The target is a DUF2147 domain-containing protein from Bacteroidota.

Target sequence: MQKNLILSILLIMSWLFIKAQDFTEADKVRGIWFTEDNKSTVEIYRAKNGKYYGKITWLKNPLEEDGTPKVDDQNPDPSKRKEPLIGLLILKGFEYRGNGIYKDGTIYDPDNGKTYSCIMTLTDINHLDIRGYIGISLIGRTTEWVRKKQ

Starting minibinder sequence: RRISKKDERLLELGLLELKANGATPEVIKAVKKLIKELKKARANPDDEEAHKKYEEAQDEFQEAFDKWKAQ

The predicted pose of the binder on its target:
């Protein structure tokens, strides 16, 4: 009886520790990231649903030539075309899969108004691979984002 | 943006995977066109027309792929 109870407790505790460790590792993607072209930053955060999201927090060139703020003017929904790019949610719904890999999310590109399936890979604490793809993951493009250091 | 040689190689593997999984002739034609336009865009990184044609090929592939998966 004591051997079986102790083994059951150890199995339950190691399962709970594995789940806690997944959140600890998964949260490493959080923070401010420079996009590959260095023209913007994106803040990645974990939402209450346990998934990861990202919003534009800064633009190198935030204004149009006429001095007005840049807006989401390529958005397929005409009612959203006057919303500012700064604050725009562009990374949606990523789920951590272990080994620095975040899947089942999407990336929105305001330059063309298109949304792509996306995989993020945290290759180290300061480097994040963003793979946008269509259909299957082999049909896509990878860019690298670099963490903004404080 | 710059399209890497690795992305081109992965796209070519994607064609082989689609063939192996029984993709329709429309899907195969669309991904072959996508490879062609990606190579042009990669060879001419400052050519906006080449990038536009690559994006159009992406849309054509997405449509063919969605049609196949809806069957």

All structures and outcomes here come from computed predictions rather than from measurements.

## Round 1: L10V

Binder L10, in helix 1, rests against target L138. For the L10V variant, predicted affinity falls sharply relative to the parent sequence. Valine touches target I139 instead, and binder D7 switches its salt bridge from target R131 to R141. The shorter side chain probably cannot reach leucine's partner, so L10 stays.

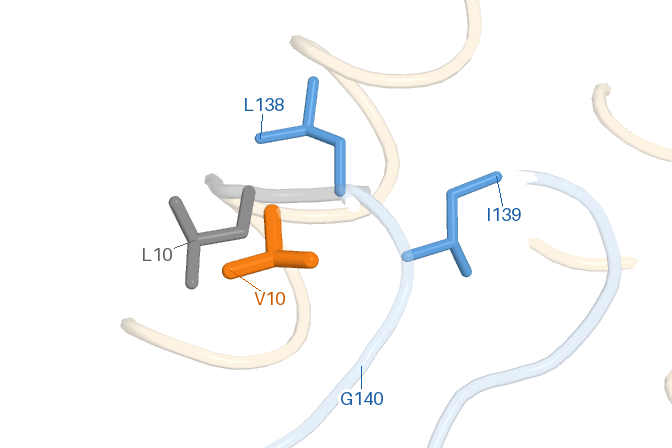
L10V beside target L138, I139 and G140 (blue), with the old binder laid onto the new pose, the old side chain gray and the new one orange. Dashes in these pictures mark polar contacts in a single prediction; the description keeps to bonds found in a majority of the models.

## Round 2: I3Y

Binder I3, in the N-terminal loop, has no lasting contact with the target. Once I3Y is in the sequence, affinity is expected to be higher. Tyrosine lies against target R141, plausibly because an aromatic ring suits arginine's flat, charged end. I3Y joins the parent sequence.

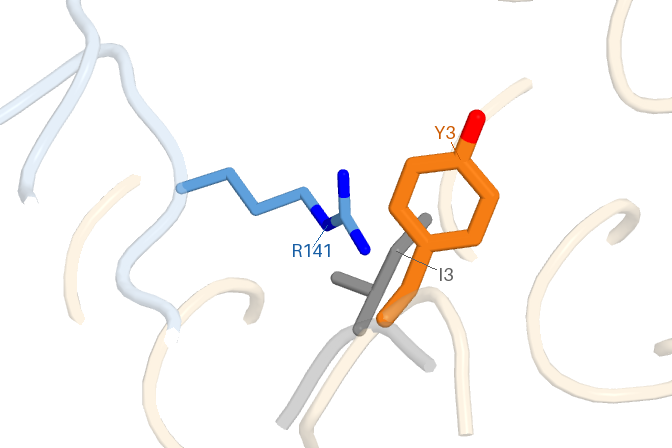
I3Y beside target R141.

## Round 3: F61M

Binder F61, in helix 3, contacts target I134 and I139. In the model, F61M strongly destabilizes the complex. Methionine keeps only the I139 contact, suggesting that it takes the broad ring to span both isoleucines. F61 is retained.

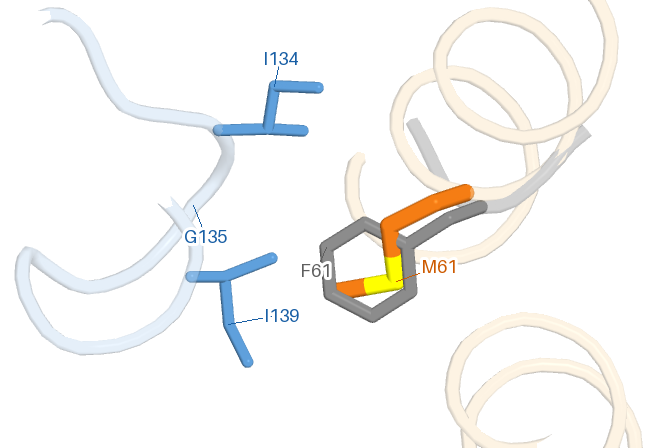
F61M with target I134, G135 and I139.

## Round 4: E55D

Binder E55, in helix 3, hydrogen-bonds to target N112 and has a backbone hydrogen bond with target K114. Introduced into the parent sequence, E55D produces no net change in predicted binding. Aspartate simply leans on K114, while binder Q58 gains contact with target Y116 and binder R1 meets the like-charged target R141. The hydrogen bonds seem either dispensable or offset by these shifts. The mutation is not kept.

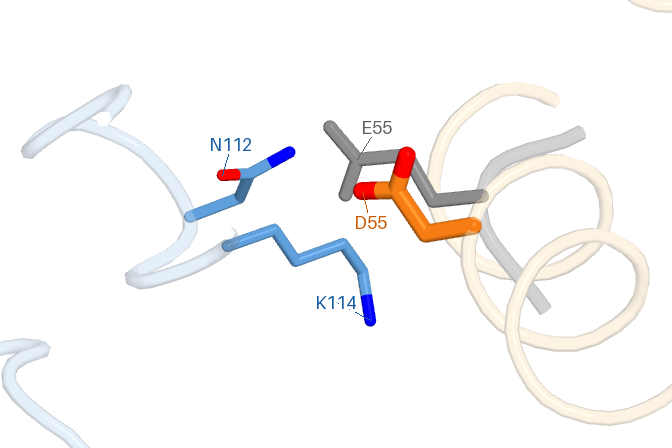
E55D with target N112 and K114.

## Round 5: Y3W

Binder Y3 lies against target R141. For the Y3W variant, computed affinity stays about level. Tryptophan makes the same contact, so the larger ring apparently adds little, and tyrosine remains.

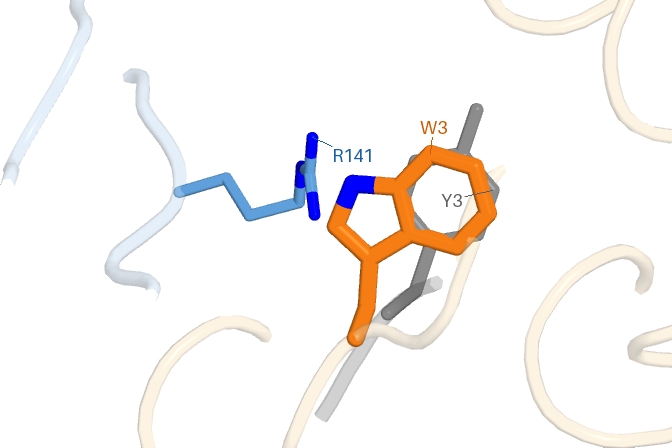
Y3W next to target R141.

## Round 6: L10F

This mutation enlarges binder L10, the neighbor of target L138. With L10F in place, predicted affinity is much lower. Phenylalanine touches target L138 and R131, while binder D7 trades its R131 salt bridge for one with target R141 and loses its hydrogen bond to the target T142 backbone. Valine brings the same switch, so leucine may be the shape that leaves D7 well placed. L10 stays.

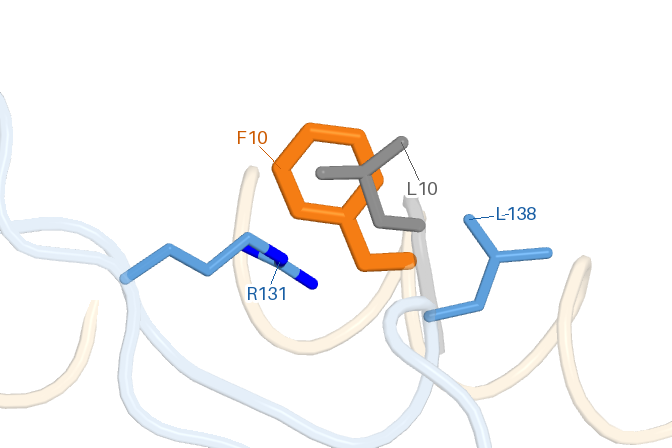
L10F with target R131 and L138.

## Round 7: Q58L

Binder Q58, in helix 3, sits against target I134. Q58L leaves the modelled complex about as stable as before. Leucine keeps that contact, and a more hydrophobic side chain seems to offer no advantage. The parent sequence keeps glutamine.

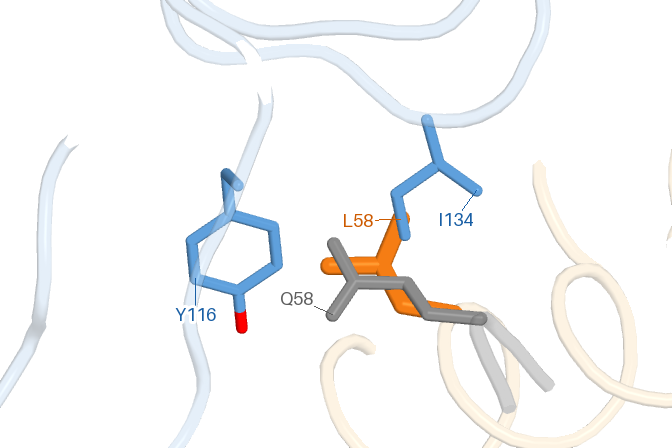
Q58L near target Y116 and I134.

## Round 8: F65M

Binder F65, in helix 3, covers target G135 and I136. Placed in the parent sequence, F65M produces a large loss in predicted binding and is dropped. Methionine only grazes G135. Glycine leaves its backbone exposed, and a flat ring probably covers that surface better than a flexible chain.

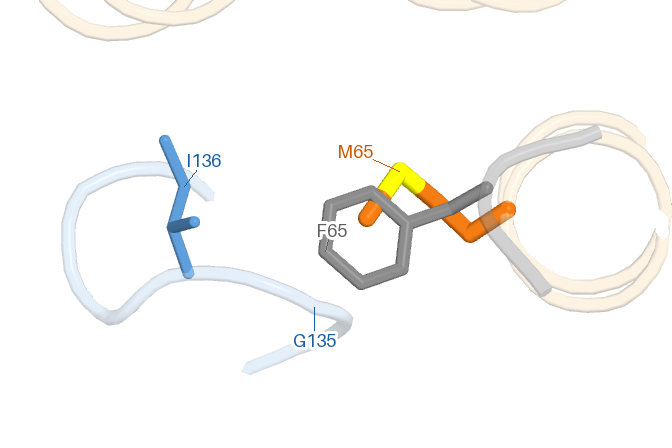
F65M with target G135 and I136.

## Round 9: D7P

Binder D7, in helix 1, forms a salt bridge with target R131, touches target R141 and hydrogen-bonds to the target T142 backbone. For the D7P variant, predicted affinity falls steeply. The model cannot place this binder reliably, so its contacts are unknown. Proline removes the charge and may also distort the helix. D7 stays.

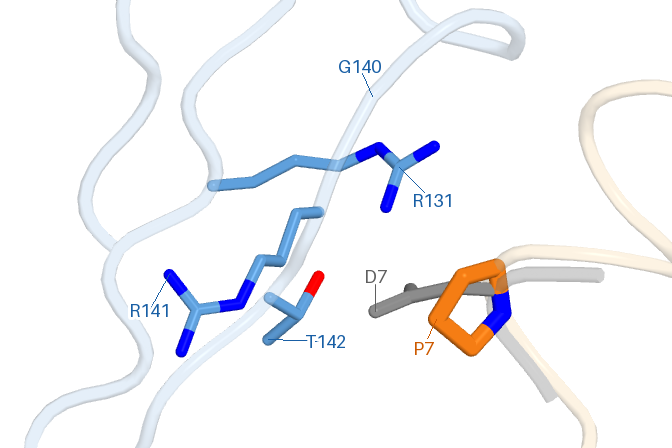
D7P laid onto the parent's pose, with target R131, R141 and T142.

## Round 10: L18H

Binder L18, in helix 1, contacts target I136. Once L18H is in the sequence, affinity is expected to be far lower. Histidine touches target G135, I136 and I139 and hydrogen-bonds to the I136 backbone. Binder E17 and N21 also gain contacts, but binder L10, E55 and Q62 lose interactions with target L138, N112 and I134, respectively. Those losses, or the cost of burying a polar ring among isoleucines, may outweigh the gains. Leucine is retained.

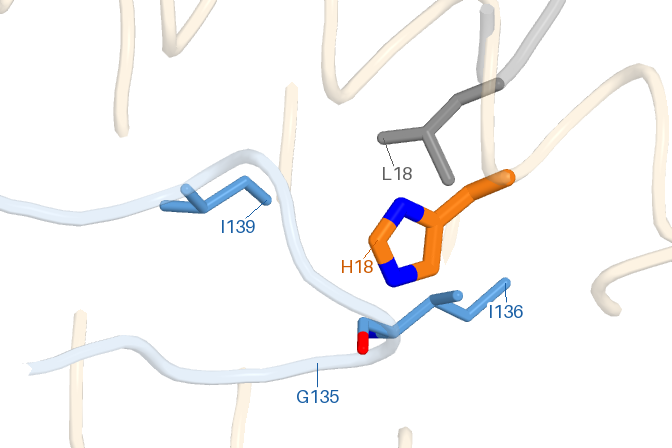
L18H with target G135, I136 and I139.

## Round 11: D7G

This mutation removes the side chain of binder D7, which engages target R131, R141 and T142. D7G is predicted to destabilize the complex severely and is discarded. No dependable pose emerges. Since glycine and proline fare alike, the missing carboxylate is a likely shared cause, although both residues also disfavor helices.

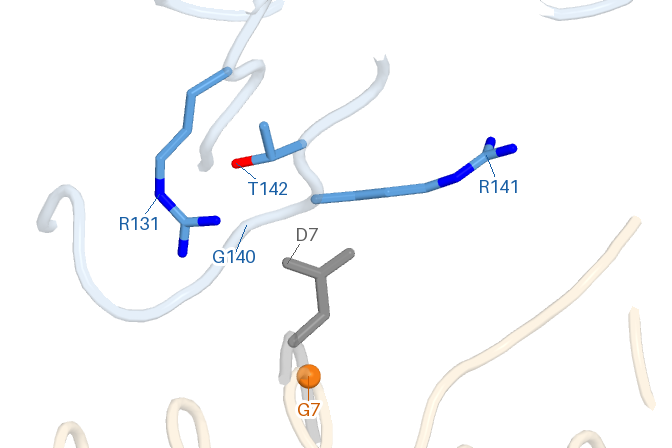
D7G with target R131, R141 and T142.

## Round 12: Q58M

Methionine replaces binder Q58, which adjoins target I134. In the parent sequence, Q58M produces no net change in computed binding. The I134 contact persists, while binder L18 gains target I139 and binder F65 loses target I136. These shifts may cancel out, and the mutation is not carried forward.

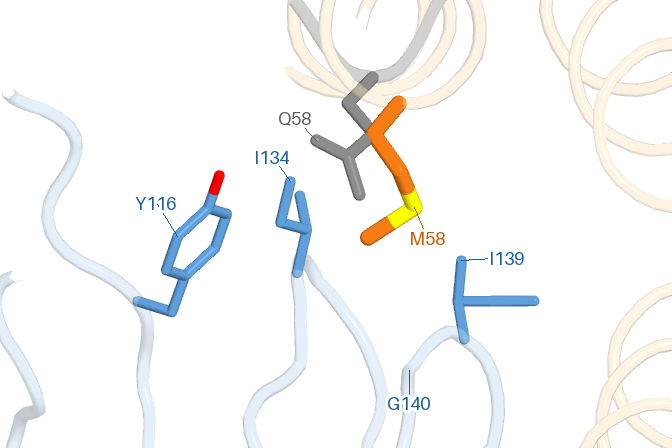
Q58M among target Y116, I134, I139 and G140.

## Round 13: G14M

Binder G14, in helix 1, lightly brushes target I136, L138 and I139. For the G14M variant, predicted affinity drops far below the parent's. The binder's placement becomes uncertain. Glycine probably lets the helix approach this hydrophobic loop closely, leaving too little room for methionine. G14 stays.

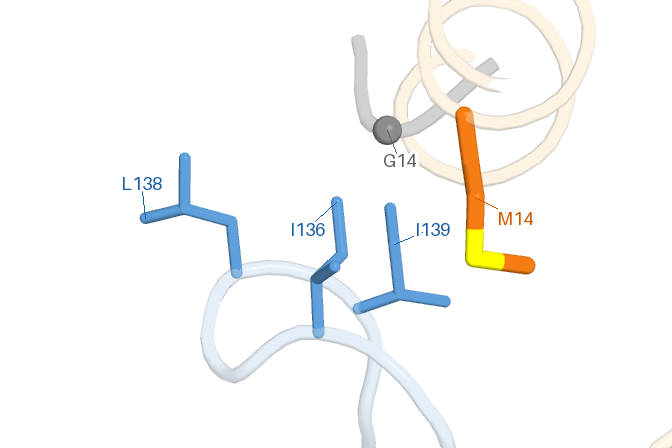
G14M with target I136, L138 and I139.

## Round 14: Q58F

Here a ring replaces binder Q58, beside target I134. With Q58F in the sequence, expected affinity is much lower. The model settles on no trustworthy arrangement. As leucine and methionine are tolerated, rigid bulk is a likelier cause than the loss of polarity. Glutamine remains.

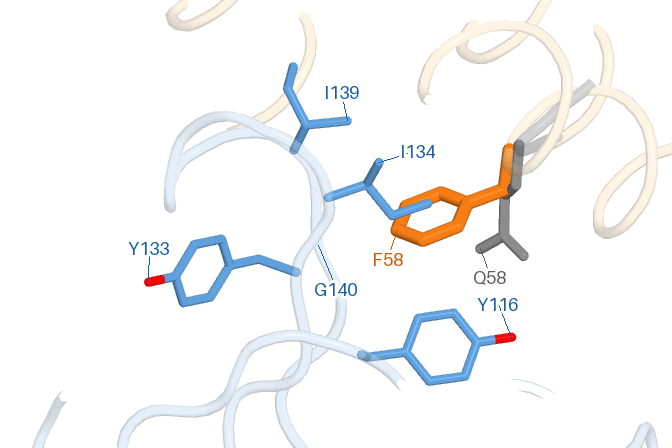
Q58F laid onto the parent's pose, with target Y116, Y133, I134 and I139.

## Round 15: L34F

Binder L34, in helix 2, only just reaches target I139. L34F greatly destabilizes the modelled complex and is set aside. Phenylalanine makes fuller contact with I139, so the contacts do not explain the loss. The ring might crowd the binder's own helices.

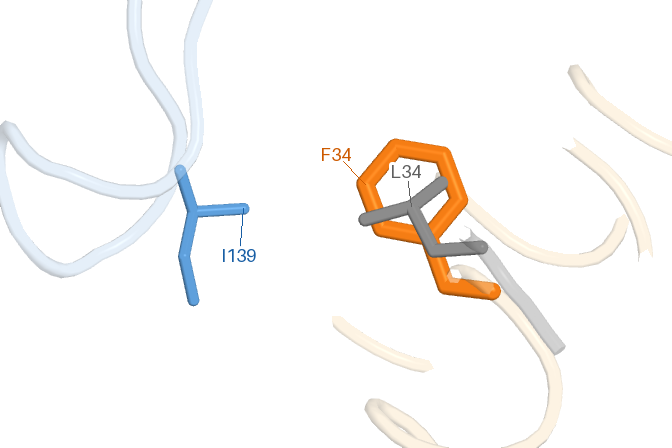
L34F beside target I139.

## Round 16: L11W

Binder L11, in helix 1, presses against target I139. Introduced into the parent sequence, L11W produces a large loss in predicted binding. No reliable pose is found, perhaps because tryptophan is too big for the space leucine fills. L11 stays.

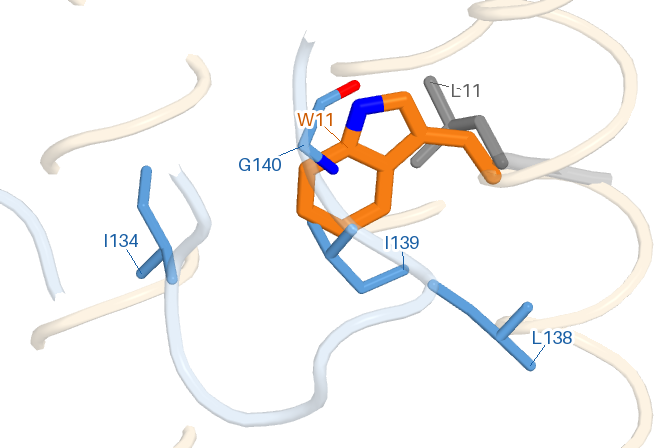
L11W laid onto the parent's pose, with target I134, L138, I139 and G140.

## Round 17: S4R

Binder S4, in the N-terminal loop, makes no consistent target contact. For the S4R variant, predicted affinity rises. Arginine forms a salt bridge with target E36, hydrogen-bonds to the target T142 backbone and lies along T142 and T143. Elsewhere, binder L18 picks up target I139, binder Y54 meets target R141, and binder E55 comes near the like-charged target D109. The long, positive side chain probably helps by reaching partners that serine cannot. S4R joins I3Y in the parent sequence.

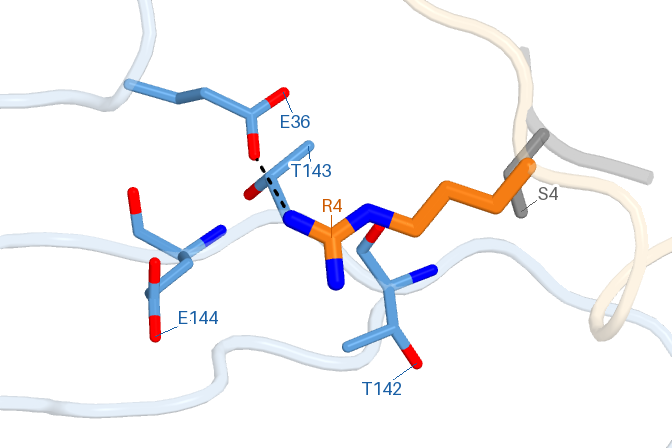
S4R with target E36, T142, T143 and E144.

## Round 18: H51Y

Binder H51, in helix 3, skims target R141. Once H51Y is in the sequence, computed affinity is lower. Tyrosine finds no stable partner on the target. Binder R4 loses its hydrogen bond to target T142 and its contact with T143, and binder L18 loses target I139, suggesting that the larger ring shifts the binder. H51 is retained.

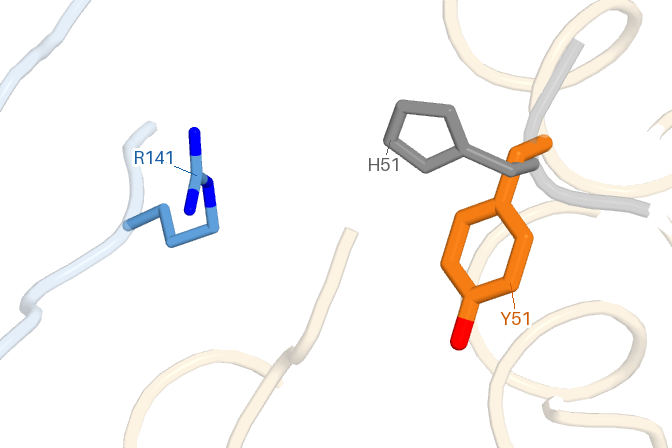
H51Y with target R141.

## Round 19: L18V

Binder L18 now contacts both target I136 and I139. L18V is predicted to destabilize the complex. Valine hardly reaches either isoleucine, probably because it is too short. Taken with L18H, this points to a need for both length and hydrophobicity, and leucine stays.

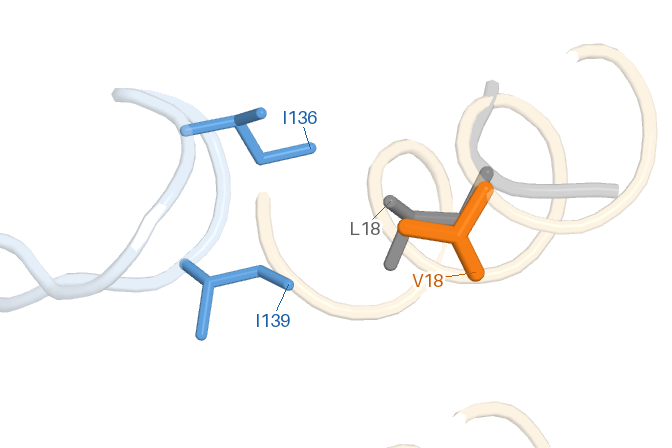
L18V with target I136 and I139.

## Final design

The best design is the starting sequence with I3Y/S4R. It is predicted to bind far better than the start, and its interface is modelled with confidence.

Final sequence: RRYRKKDERLLELGLLELKANGATPEVIKAVKKLIKELKKARANPDDEEAHKKYEEAQDEFQEAFDKWKAQ

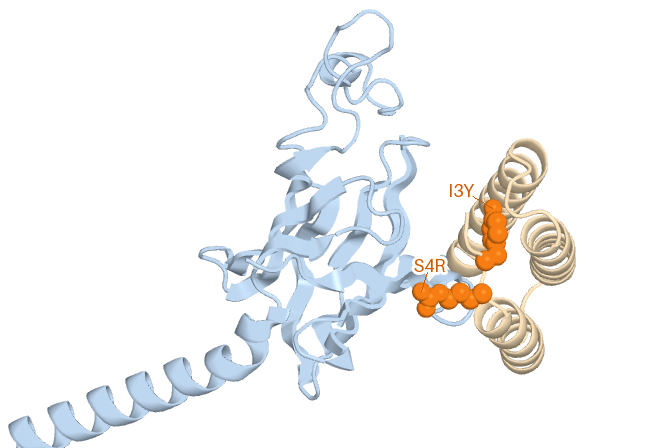
The whole final complex, with the target pale blue, the binder pale orange and the I3Y/S4R side chains as orange spheres.

## What the target wants from a binder

The predictions favor a closely fitted hydrophobic surface against the target loop from I134 to I139. On the binder, that means leucines at 10, 11 and 18, phenylalanines at 61 and 65, and glycine at 14, where space appears tight.

Beside this patch, they favor complementary charges: binder D7 with target R131, and binder R4 with target E36. Binder D59 also pairs with target K114, though its contribution is untested. An aromatic ring at binder position 3 suits target R141, with tyrosine and tryptophan doing about equally well. Both gains come from loop positions that previously lacked a steady target contact.

Binder position 55 tolerates aspartate, and 58 tolerates leucine or methionine, without predicted benefit. The binder changes to avoid are replacing D7 with glycine or proline, shortening L10 or L18, putting histidine at 18, exchanging F61 or F65 for methionine, and adding bulk as in L10F, L11W, G14M, L34F, H51Y or Q58F.